# Swapping minibinder residues against a SUI1 domain-containing protein

The target is a SUI1 domain-containing protein from Acidobacteriota.

Target sequence: MHARDNSRTVYSTAAGRTCPRCGWPARDCKCSSPAEDAVPARPVAKLRIEKKARGGKAVTVVDGLPRNSAFLRELSQELKRACGTGGSVFETGVEVQGDMRERVRAILLEKGFIVKGG

Starting minibinder: GEEELKKSMKENINYLLIVVGDDEELMKKYRKKMEKVYKEFLKLSLKKKEKVIKILDKHLDKEQKKIYKKYKDPEKRGEKAVALMKKYLKEVQ

Predicted complex (target, then binder):
Amino acid sequence: MHARDNSRTVYSTAAGRTCPRCGWPARDCKCSSPAEDAVPARPVAKLRIEKKARGGKAVTVVDGLPRNSAFLRELSQELKRACGTGGSVFETGVEVQGDMRERVRAILLEKGFIVKGG
Amino acid sequence: GEEELKKSMKENINYLLIVVGDDEELMKKYRKKMEKVYKEFLKLSLKKKEKVIKILDKHLDKEQKKIYKKYKDPEKRGEKAVALMKKYLKEVQ
């Protein structure tokens, strides 16, 4: 439960000098940032393709997602597994290598997302 | 221009770091190491910067995919990603 040498603590209140979620001092705690977003029943996903540089470096990006670490990591792992490619997370989304828009759209729709773009 | 080459280098670094995956602390670690690689790139002459970008245009996508497939450990993937960039910088010296 405390984030550093004391694992994250129980999140219950907004204590001024320590984070109520993890018990770390505010300056060492990621939770003193805005609280993680709730994940709605039907998340909205903004799907797009990006060329990261020349030379065929396409990345399928799923953006506009809740800022929720567990949600994003779980989604990323599922998409990587289904697409058979690498991928990573960022604050509001996930990305996978390649042009995987068709497969990613299918997965997101199956999971009940509202999918925009792509 | 030189600004276009700098932008391209950052884009290639970001693309290569995808192999590190979802672990925030590992991504921080390897982005920091890539910042040092970027600083070394900035020291190159314009001609050498162009040569590095040509190498990346031709080879990086294939090599990034090889790293991902060959190594399953995200930390090893990050180490190999940084090593690959250092190799390319050395090749133009």

All structures and binding effects here are model predictions, not experimental findings.

## Candidate 1: E24L

Glu24, in the binder's second helix, had no steady contact with the target. The E24L variant's predicted grip was tighter than before, making it the current lead.

Leu24 packed against the target's Ser69, Val89, Phe90 and Glu91, and covering this partly hydrophobic patch probably helped. The binder shifted, gaining a backbone hydrogen bond from its Gly21 to the target's Val89 while its Asn12 and Leu56 lost their bonds to the target's Lys57.

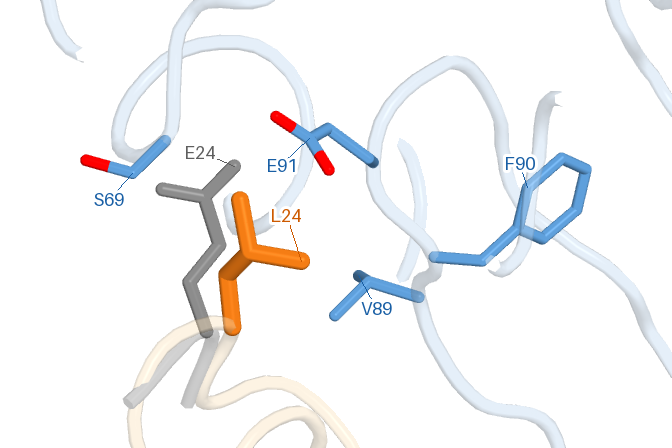
E24L, with the old binder overlaid on the new pose, shows the old side chain in gray, the new in orange, and target Ser69, Val89, Phe90 and Glu91 in blue. The close-ups each come from a single predicted structure, whose polar contacts are dashed; the text counts only contacts that most of the models share.

## Candidate 2: D22N/Y68F

The binder's loop residue Asp22 hydrogen-bonded to the target's Ser76 and formed a salt bridge with Lys80. Tyr68, in the binder's third helix, only grazed the target's Gly86. Carrying both swaps, the binder was greatly impaired in predicted binding, and the lead stayed.

No reliable pose emerged. Neutral asparagine cannot form the salt bridge, but that loss could not be separated from removal of the tyrosine hydroxyl.

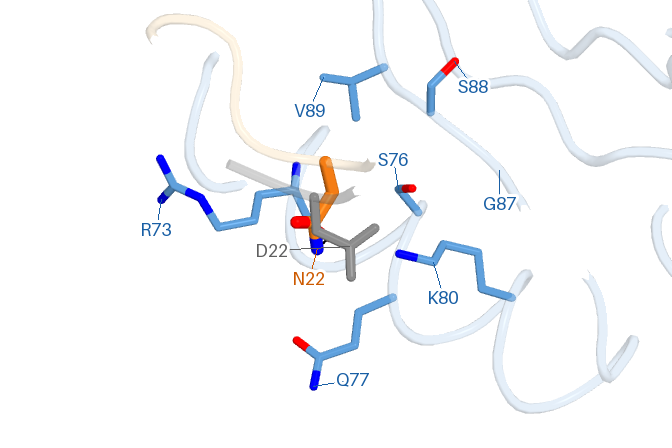
D22N is shown with target residues including Ser76, Lys80 and Val89.

## Candidate 3: D22N/K48D

The swap at Asp22, partner of the target's Ser76 and Lys80, was paired with a charge reversal at the binder's Lys48, a third-helix residue without lasting target contact. Together they compromised predicted affinity and were dropped.

The binder's placement was uncertain, leaving no contacts to explain the decline.

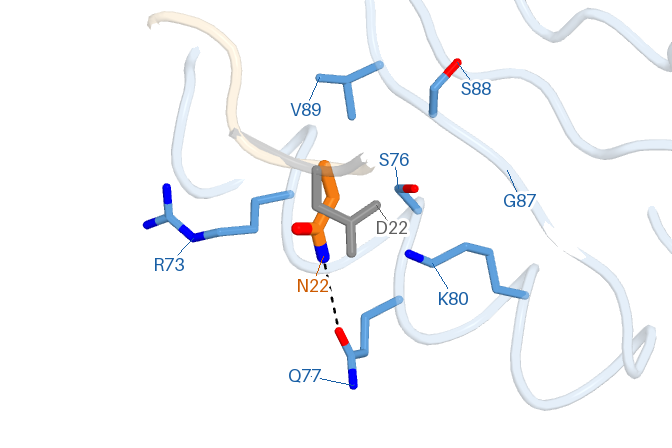
D22N appears near target Arg73, Ser76 and Lys80.

## Candidate 4: E11D/G21Y

Glu11, in the binder's first helix, rested on the target's Lys52, while its loop residue Gly21 bonded backbone to backbone with the target's Val89. With E11D/G21Y, the binder was predicted to hold the target far less firmly, so neither swap was kept.

There was no dependable pose. A bulky ring replacing glycine may have crowded the loop, though the shorter acid at position 11 could also have contributed.

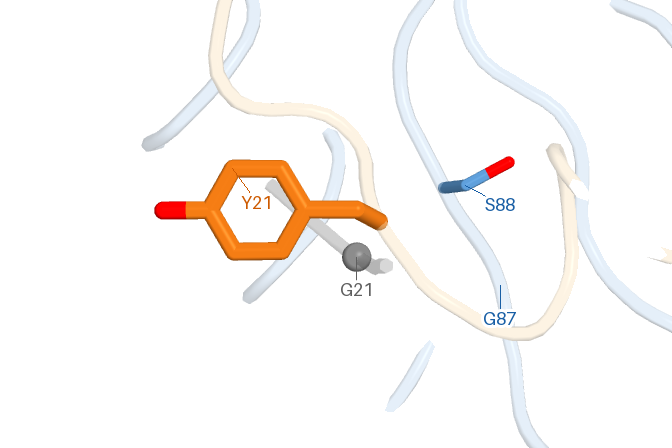
G21Y, overlaid on the earlier design's pose, is drawn with target Gly87 and Ser88.

## Candidate 5: I18L/D22N

Ile18, in the binder's first helix, lay against the target's Gly87 and Gln97, and Asp22 engaged the target's Ser76 and Lys80. This variant's predicted grip was much looser than the lead's, and it was set aside.

Its position on the target was unresolved. D22N had now appeared in several weaker candidates, but never alone.

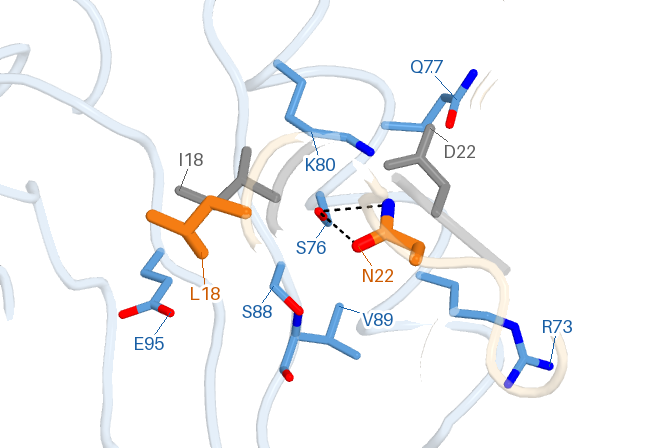
I18L/D22N is shown with target residues including Ser76, Lys80, Val89 and Glu95.

## Candidate 6: N14D/Y15E

In the binder's first helix, Asn14 brushed the target's Lys52 and Glu95, and Tyr15 packed against Lys52, Lys57 and Val59. Carrying N14D/Y15E, the binder was impaired in modelled binding, leaving the lead unchanged.

In a shifted pose, Asp14 skimmed the target's Glu95, Glu15 formed a salt bridge with Lys57, and the binder's Glu11 bonded to the backbone of the target's Ala53. These gains probably could not replace an aromatic ring lying across valine and the lysines' hydrocarbon stems, although Asp14 also put like charges close together.

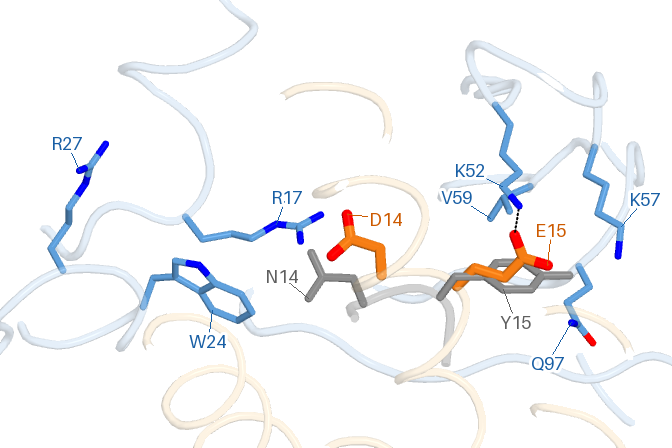
N14D/Y15E is drawn with target residues including Lys52, Lys57, Val59 and Gln97.

## Candidate 7: E11K/D22N

The binder's Glu11 leaned on the target's Lys52, and its Asp22 paired with Ser76 and Lys80. These swaps severely compromised predicted affinity and were discarded.

No trustworthy pose was found. Both swaps removed negative charge beside target lysines, and one added a positive charge, so poorer charge matching was a plausible cause.

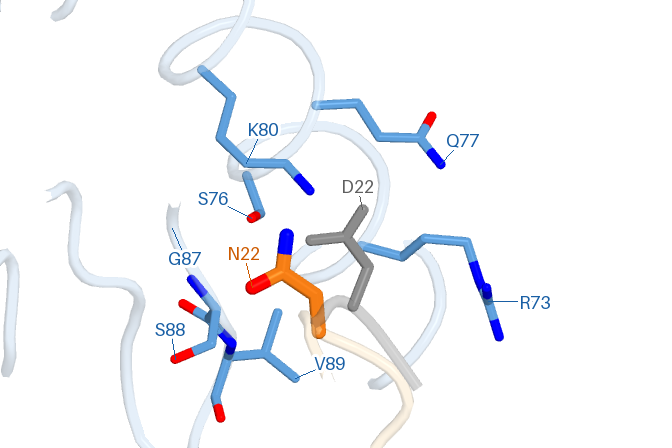
D22N, superimposed on the earlier design's pose, appears with target Arg73, Ser76 and Lys80.

## Candidate 8: I18L/L24E

The binder's Ile18 contacted the target's Gly87 and Gln97, while Leu24, here returned to glutamate, covered the patch around the target's Phe90. With I18L/L24E, the binder was predicted to hold the target more firmly, and it became the current lead.

Glu24 gave up the patch and the pose moved. Leu18 kept isoleucine's packing and added a backbone hydrogen bond with the target's Gly87. The binder's Tyr15 gained packing and a backbone bond to the target's Gln97, and its Asn12 regained Lys57, while its Gly21 let go of Val89.

This design differed from the start only by I18L. Leucine, branching farther from the backbone, may have let the helix settle against the target's strand, though it had not sufficed alongside Leu24 and Asn22.

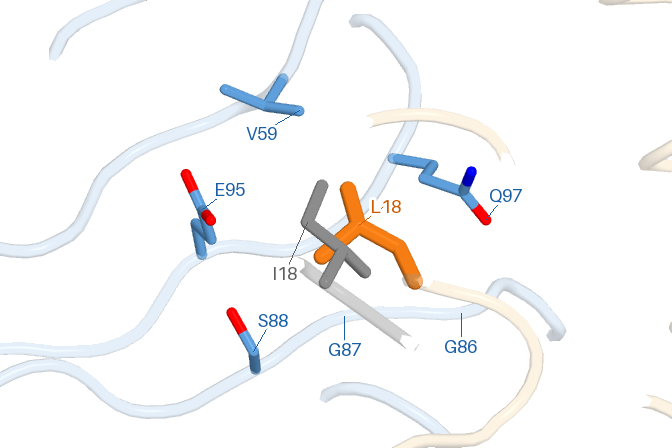
I18L is shown with target residues including Val59, Gly87 and Gln97.

## Candidate 9: D22N/Y68F

In the current lead, Asp22 engaged the target's Ser76, Lys80, Ser88 and Val89. The binder's Tyr68 lay across the target's Gly84, Thr85 and Gly86, hydrogen-bonding to Thr85's backbone. The variant's predicted grip was looser than before, so it was not retained.

Asn22 lost the Lys80 salt bridge, kept the other contacts and added a backbone bond to the target's Arg73. Phe68 preserved the packing but not the hydrogen bond. Either loss might have mattered.

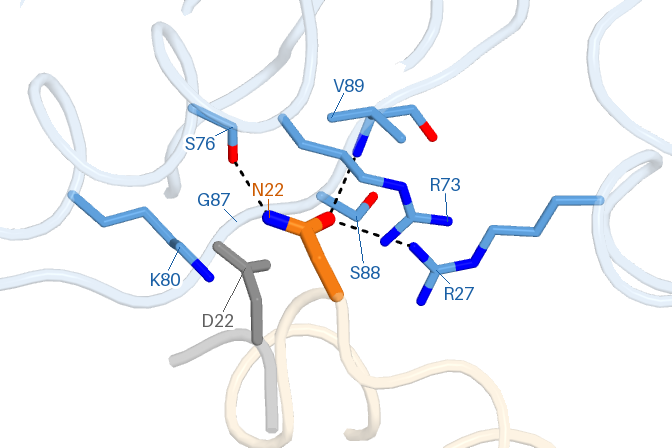
D22N is drawn with target residues including Arg73, Ser76, Lys80 and Val89.

## Candidate 10: D22N/L56N

Asp22 again started with its salt bridge to the target's Lys80 and its neighboring contacts. Leu56, in the binder's third helix, bonded through its backbone to the target's Lys57. Carrying D22N/L56N, the binder was greatly impaired in predicted binding, and the lead stood.

The complex was too uncertain to show why.

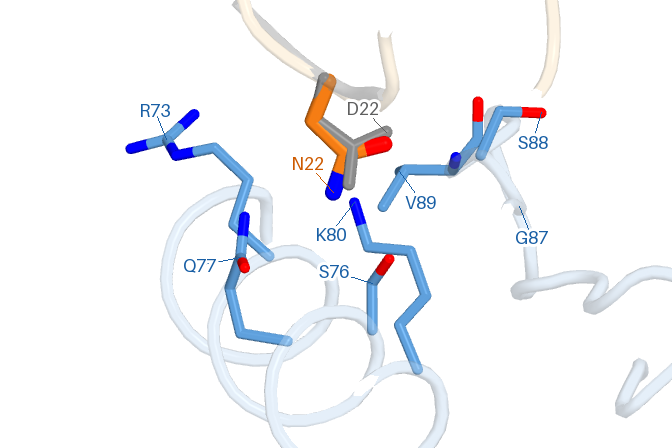
D22N, placed on the earlier design's pose, appears near target Ser76, Lys80 and Val89.

## Candidate 11: D22N/Q64S

This time the swap at Asp22, beside the target's Ser76 and Lys80, came with one at Gln64, a third-helix binder residue hydrogen-bonded to the target's Gln97. The pair boosted predicted affinity and was carried forward.

Asn22 retained its hydrogen bonds to the target's Ser76 and Val89 backbone and its packing on Ser88 and Val89. Ser64 scarcely reached Gln97. The binder's Lys65 now packed on the target's Thr85, while its Tyr68 lost the bond there.

The contacts did not readily explain the gain, though a smaller residue at 64 may have eased the helix's fit. The Lys80 salt bridge was evidently dispensable in this setting.

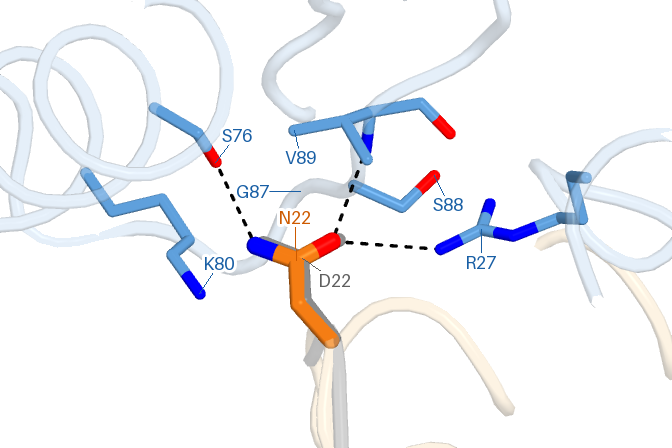
D22N, with the old binder overlaid on the new pose, is shown with target Ser76, Lys80, Ser88 and Val89.

## Candidate 12: N12Q/L18A

In the binder's first helix, Asn12 packed against and hydrogen-bonded to the target's Lys57. Leu18 packed on the target's Gly87 and Gln97 and shared a backbone bond with Gly87. With N12Q/L18A, the binder was predicted to hold on far less firmly, and both swaps were abandoned.

No convincing pose remained. Alanine probably left leucine's space unfilled, though the longer glutamine may also have fitted poorly.

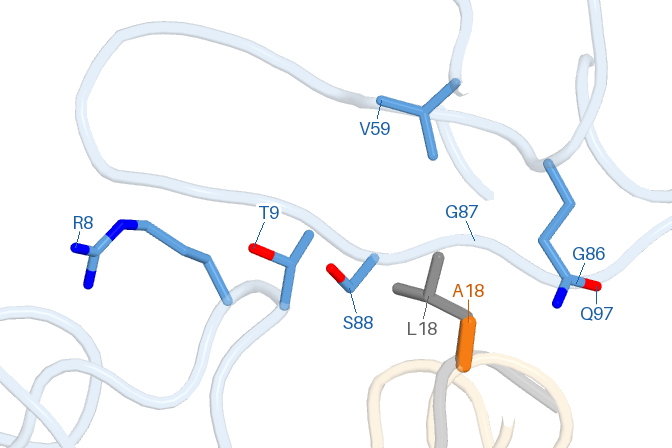
L18A, overlaid on the earlier design's pose, is drawn with target Val59, Gly87 and Gln97.

## Candidate 13: N12D/E35Q

The binder's Asn12 bonded to the target's Lys57, whereas Glu35, in its second helix, made no persistent contact. This variant's predicted grip was looser than the lead's, so it went no further.

Gln35 stayed clear of the target. The binder's Asp12 and Asp57 both formed salt bridges with the target's Lys57, and minor packing was added elsewhere. However, the binder's Leu56 and Leu60 lost that lysine, and its Tyr15 lost the target's Lys52. The new charge may have drawn Lys57 out of a better arrangement.

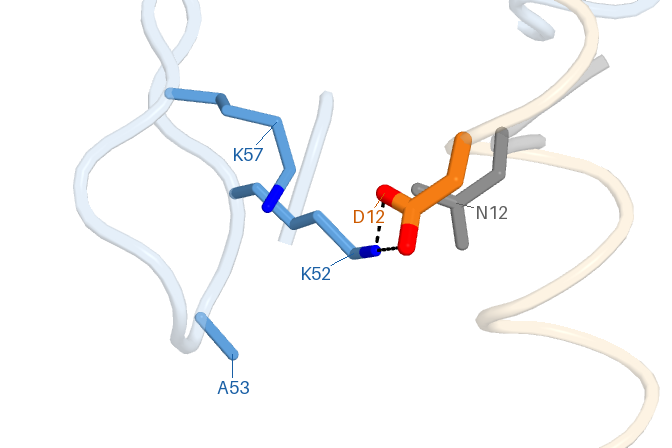
N12D appears with target Lys52, Ala53 and Lys57.

## Candidate 14: E35G/L56N

The binder's Glu35 lacked steady target contact, and its Leu56 made a backbone bond to the target's Lys57. Carrying E35G/L56N, the binder was improved in predicted binding and took over as the current lead.

Gly35 made no stable contact either, and Asn56 kept the backbone bond, which needs no particular side chain. The binder's Glu11 gained packing on the target's Ala53. These small changes left the improvement largely unexplained, and neither swap could be credited alone.

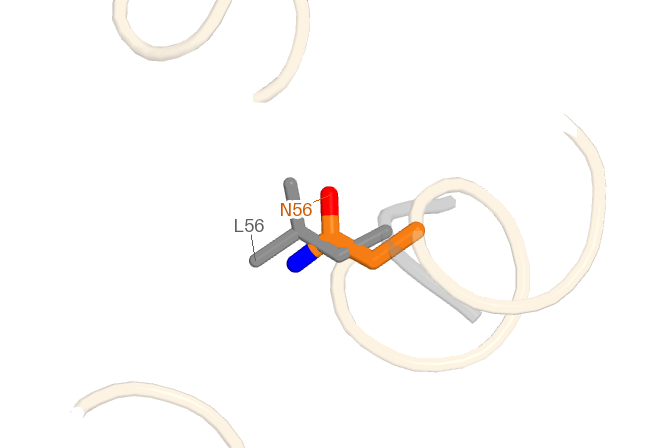
L56N is shown with no target residue near enough to be drawn.

## Candidate 15: D61S/Y68S

In the binder's third helix, Asp61 rested on the target's Lys57, and Tyr68 covered Gly84, Thr85 and Gly86. The swaps sharply compromised predicted affinity and were rejected.

Ser61 bonded to the backbone of the target's Gly56, while Ser68 touched Thr85 and bonded to Gly86's backbone. The binder's Asn12 gained packing on the target's Lys57, but its Glu11 and Lys69 lost Ala53 and Gly84. Small serines probably could not replace a ring spread over a glycine-rich loop and an acid beside a lysine.

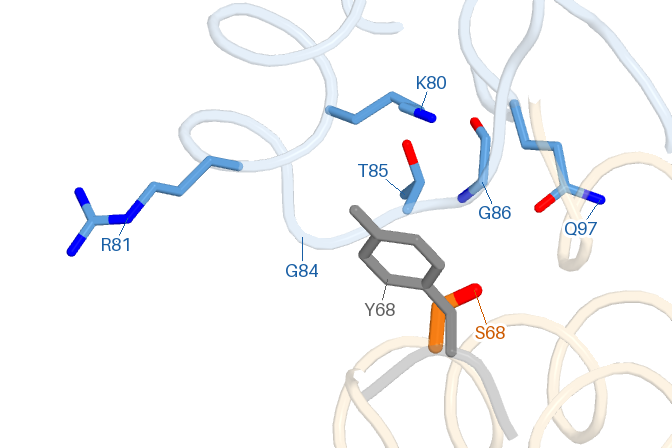
Y68S is drawn with target residues including Gly84, Thr85 and Gly86.

## Candidate 16: D57E/Y68R

Asp57, in the binder's third helix, packed against the target's Arg54 and formed a salt bridge with it, while Tyr68 spanned the target's Gly84 to Gly86. With D57E/Y68R, the binder was predicted to hold the target much less firmly, and the lead was kept.

The pose could not be established. Arginine may have been repelled by the target's nearby Lys80 and Arg81, or glutamate's extra length may have upset the salt bridge.

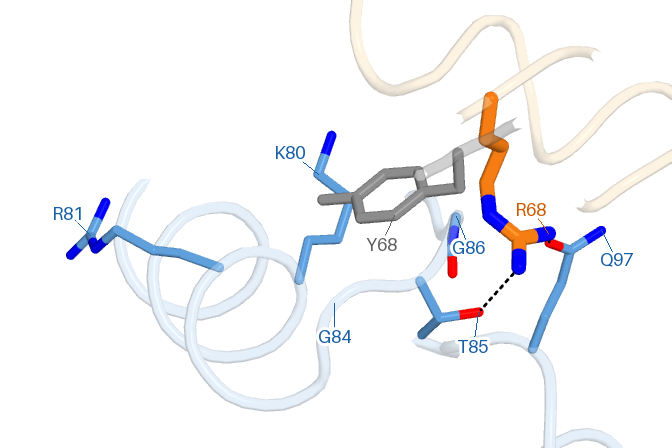
Y68R appears with target residues including Lys80, Arg81 and Thr85.

## What the predictions favor

Candidate 14 was the best design overall, carrying I18L/D22N/E35G/L56N/Q64S. It had a confidently modelled interface and was predicted to bind far better than the start.

Final minibinder: GEEELKKSMKENINYLLLVVGNDEELMKKYRKKMGKVYKEFLKLSLKKKEKVIKINDKHLDKESKKIYKKYKDPEKRGEKAVALMKKYLKEVQ

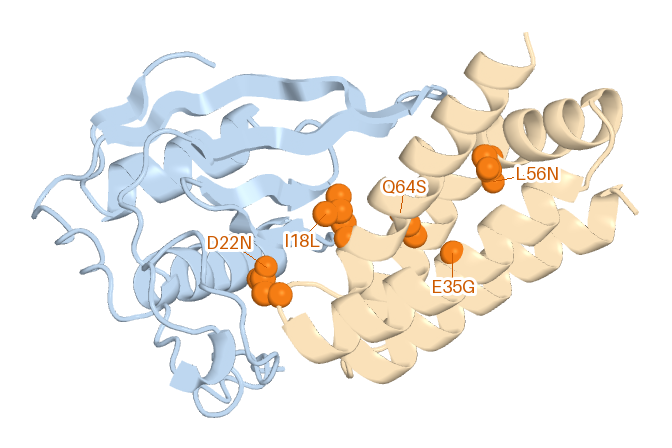
The final complex shows the target in pale blue, the binder in pale orange and side chains differing from the start as orange spheres.

The predictions favored shape-matched packing supported by backbone hydrogen bonds, although most evidence came from paired swaps. In the binder's first helix, this meant an aromatic Tyr15 over the target's Lys52, Lys57, Val59 and Gln97, and Leu18 against Gly87 and Gln97. Binder position 22 suited a short polar side chain bonding to the target's Ser76 and Val89 backbone, with asparagine favored only in designs that also carried Ser64.

In the binder's third helix, the favored design kept Asp57 at the target's Arg54, used Asn56's backbone, Leu60 and Asp61 around the target's Lys57, and laid Tyr68 over the target's Gly84 to Gly86.

The changes to avoid, by these predictions, were shrinking binder residues 18 or 68, adding bulk at 21, introducing positive charge near the target's basic residues, and trading close packing for extra salt bridges.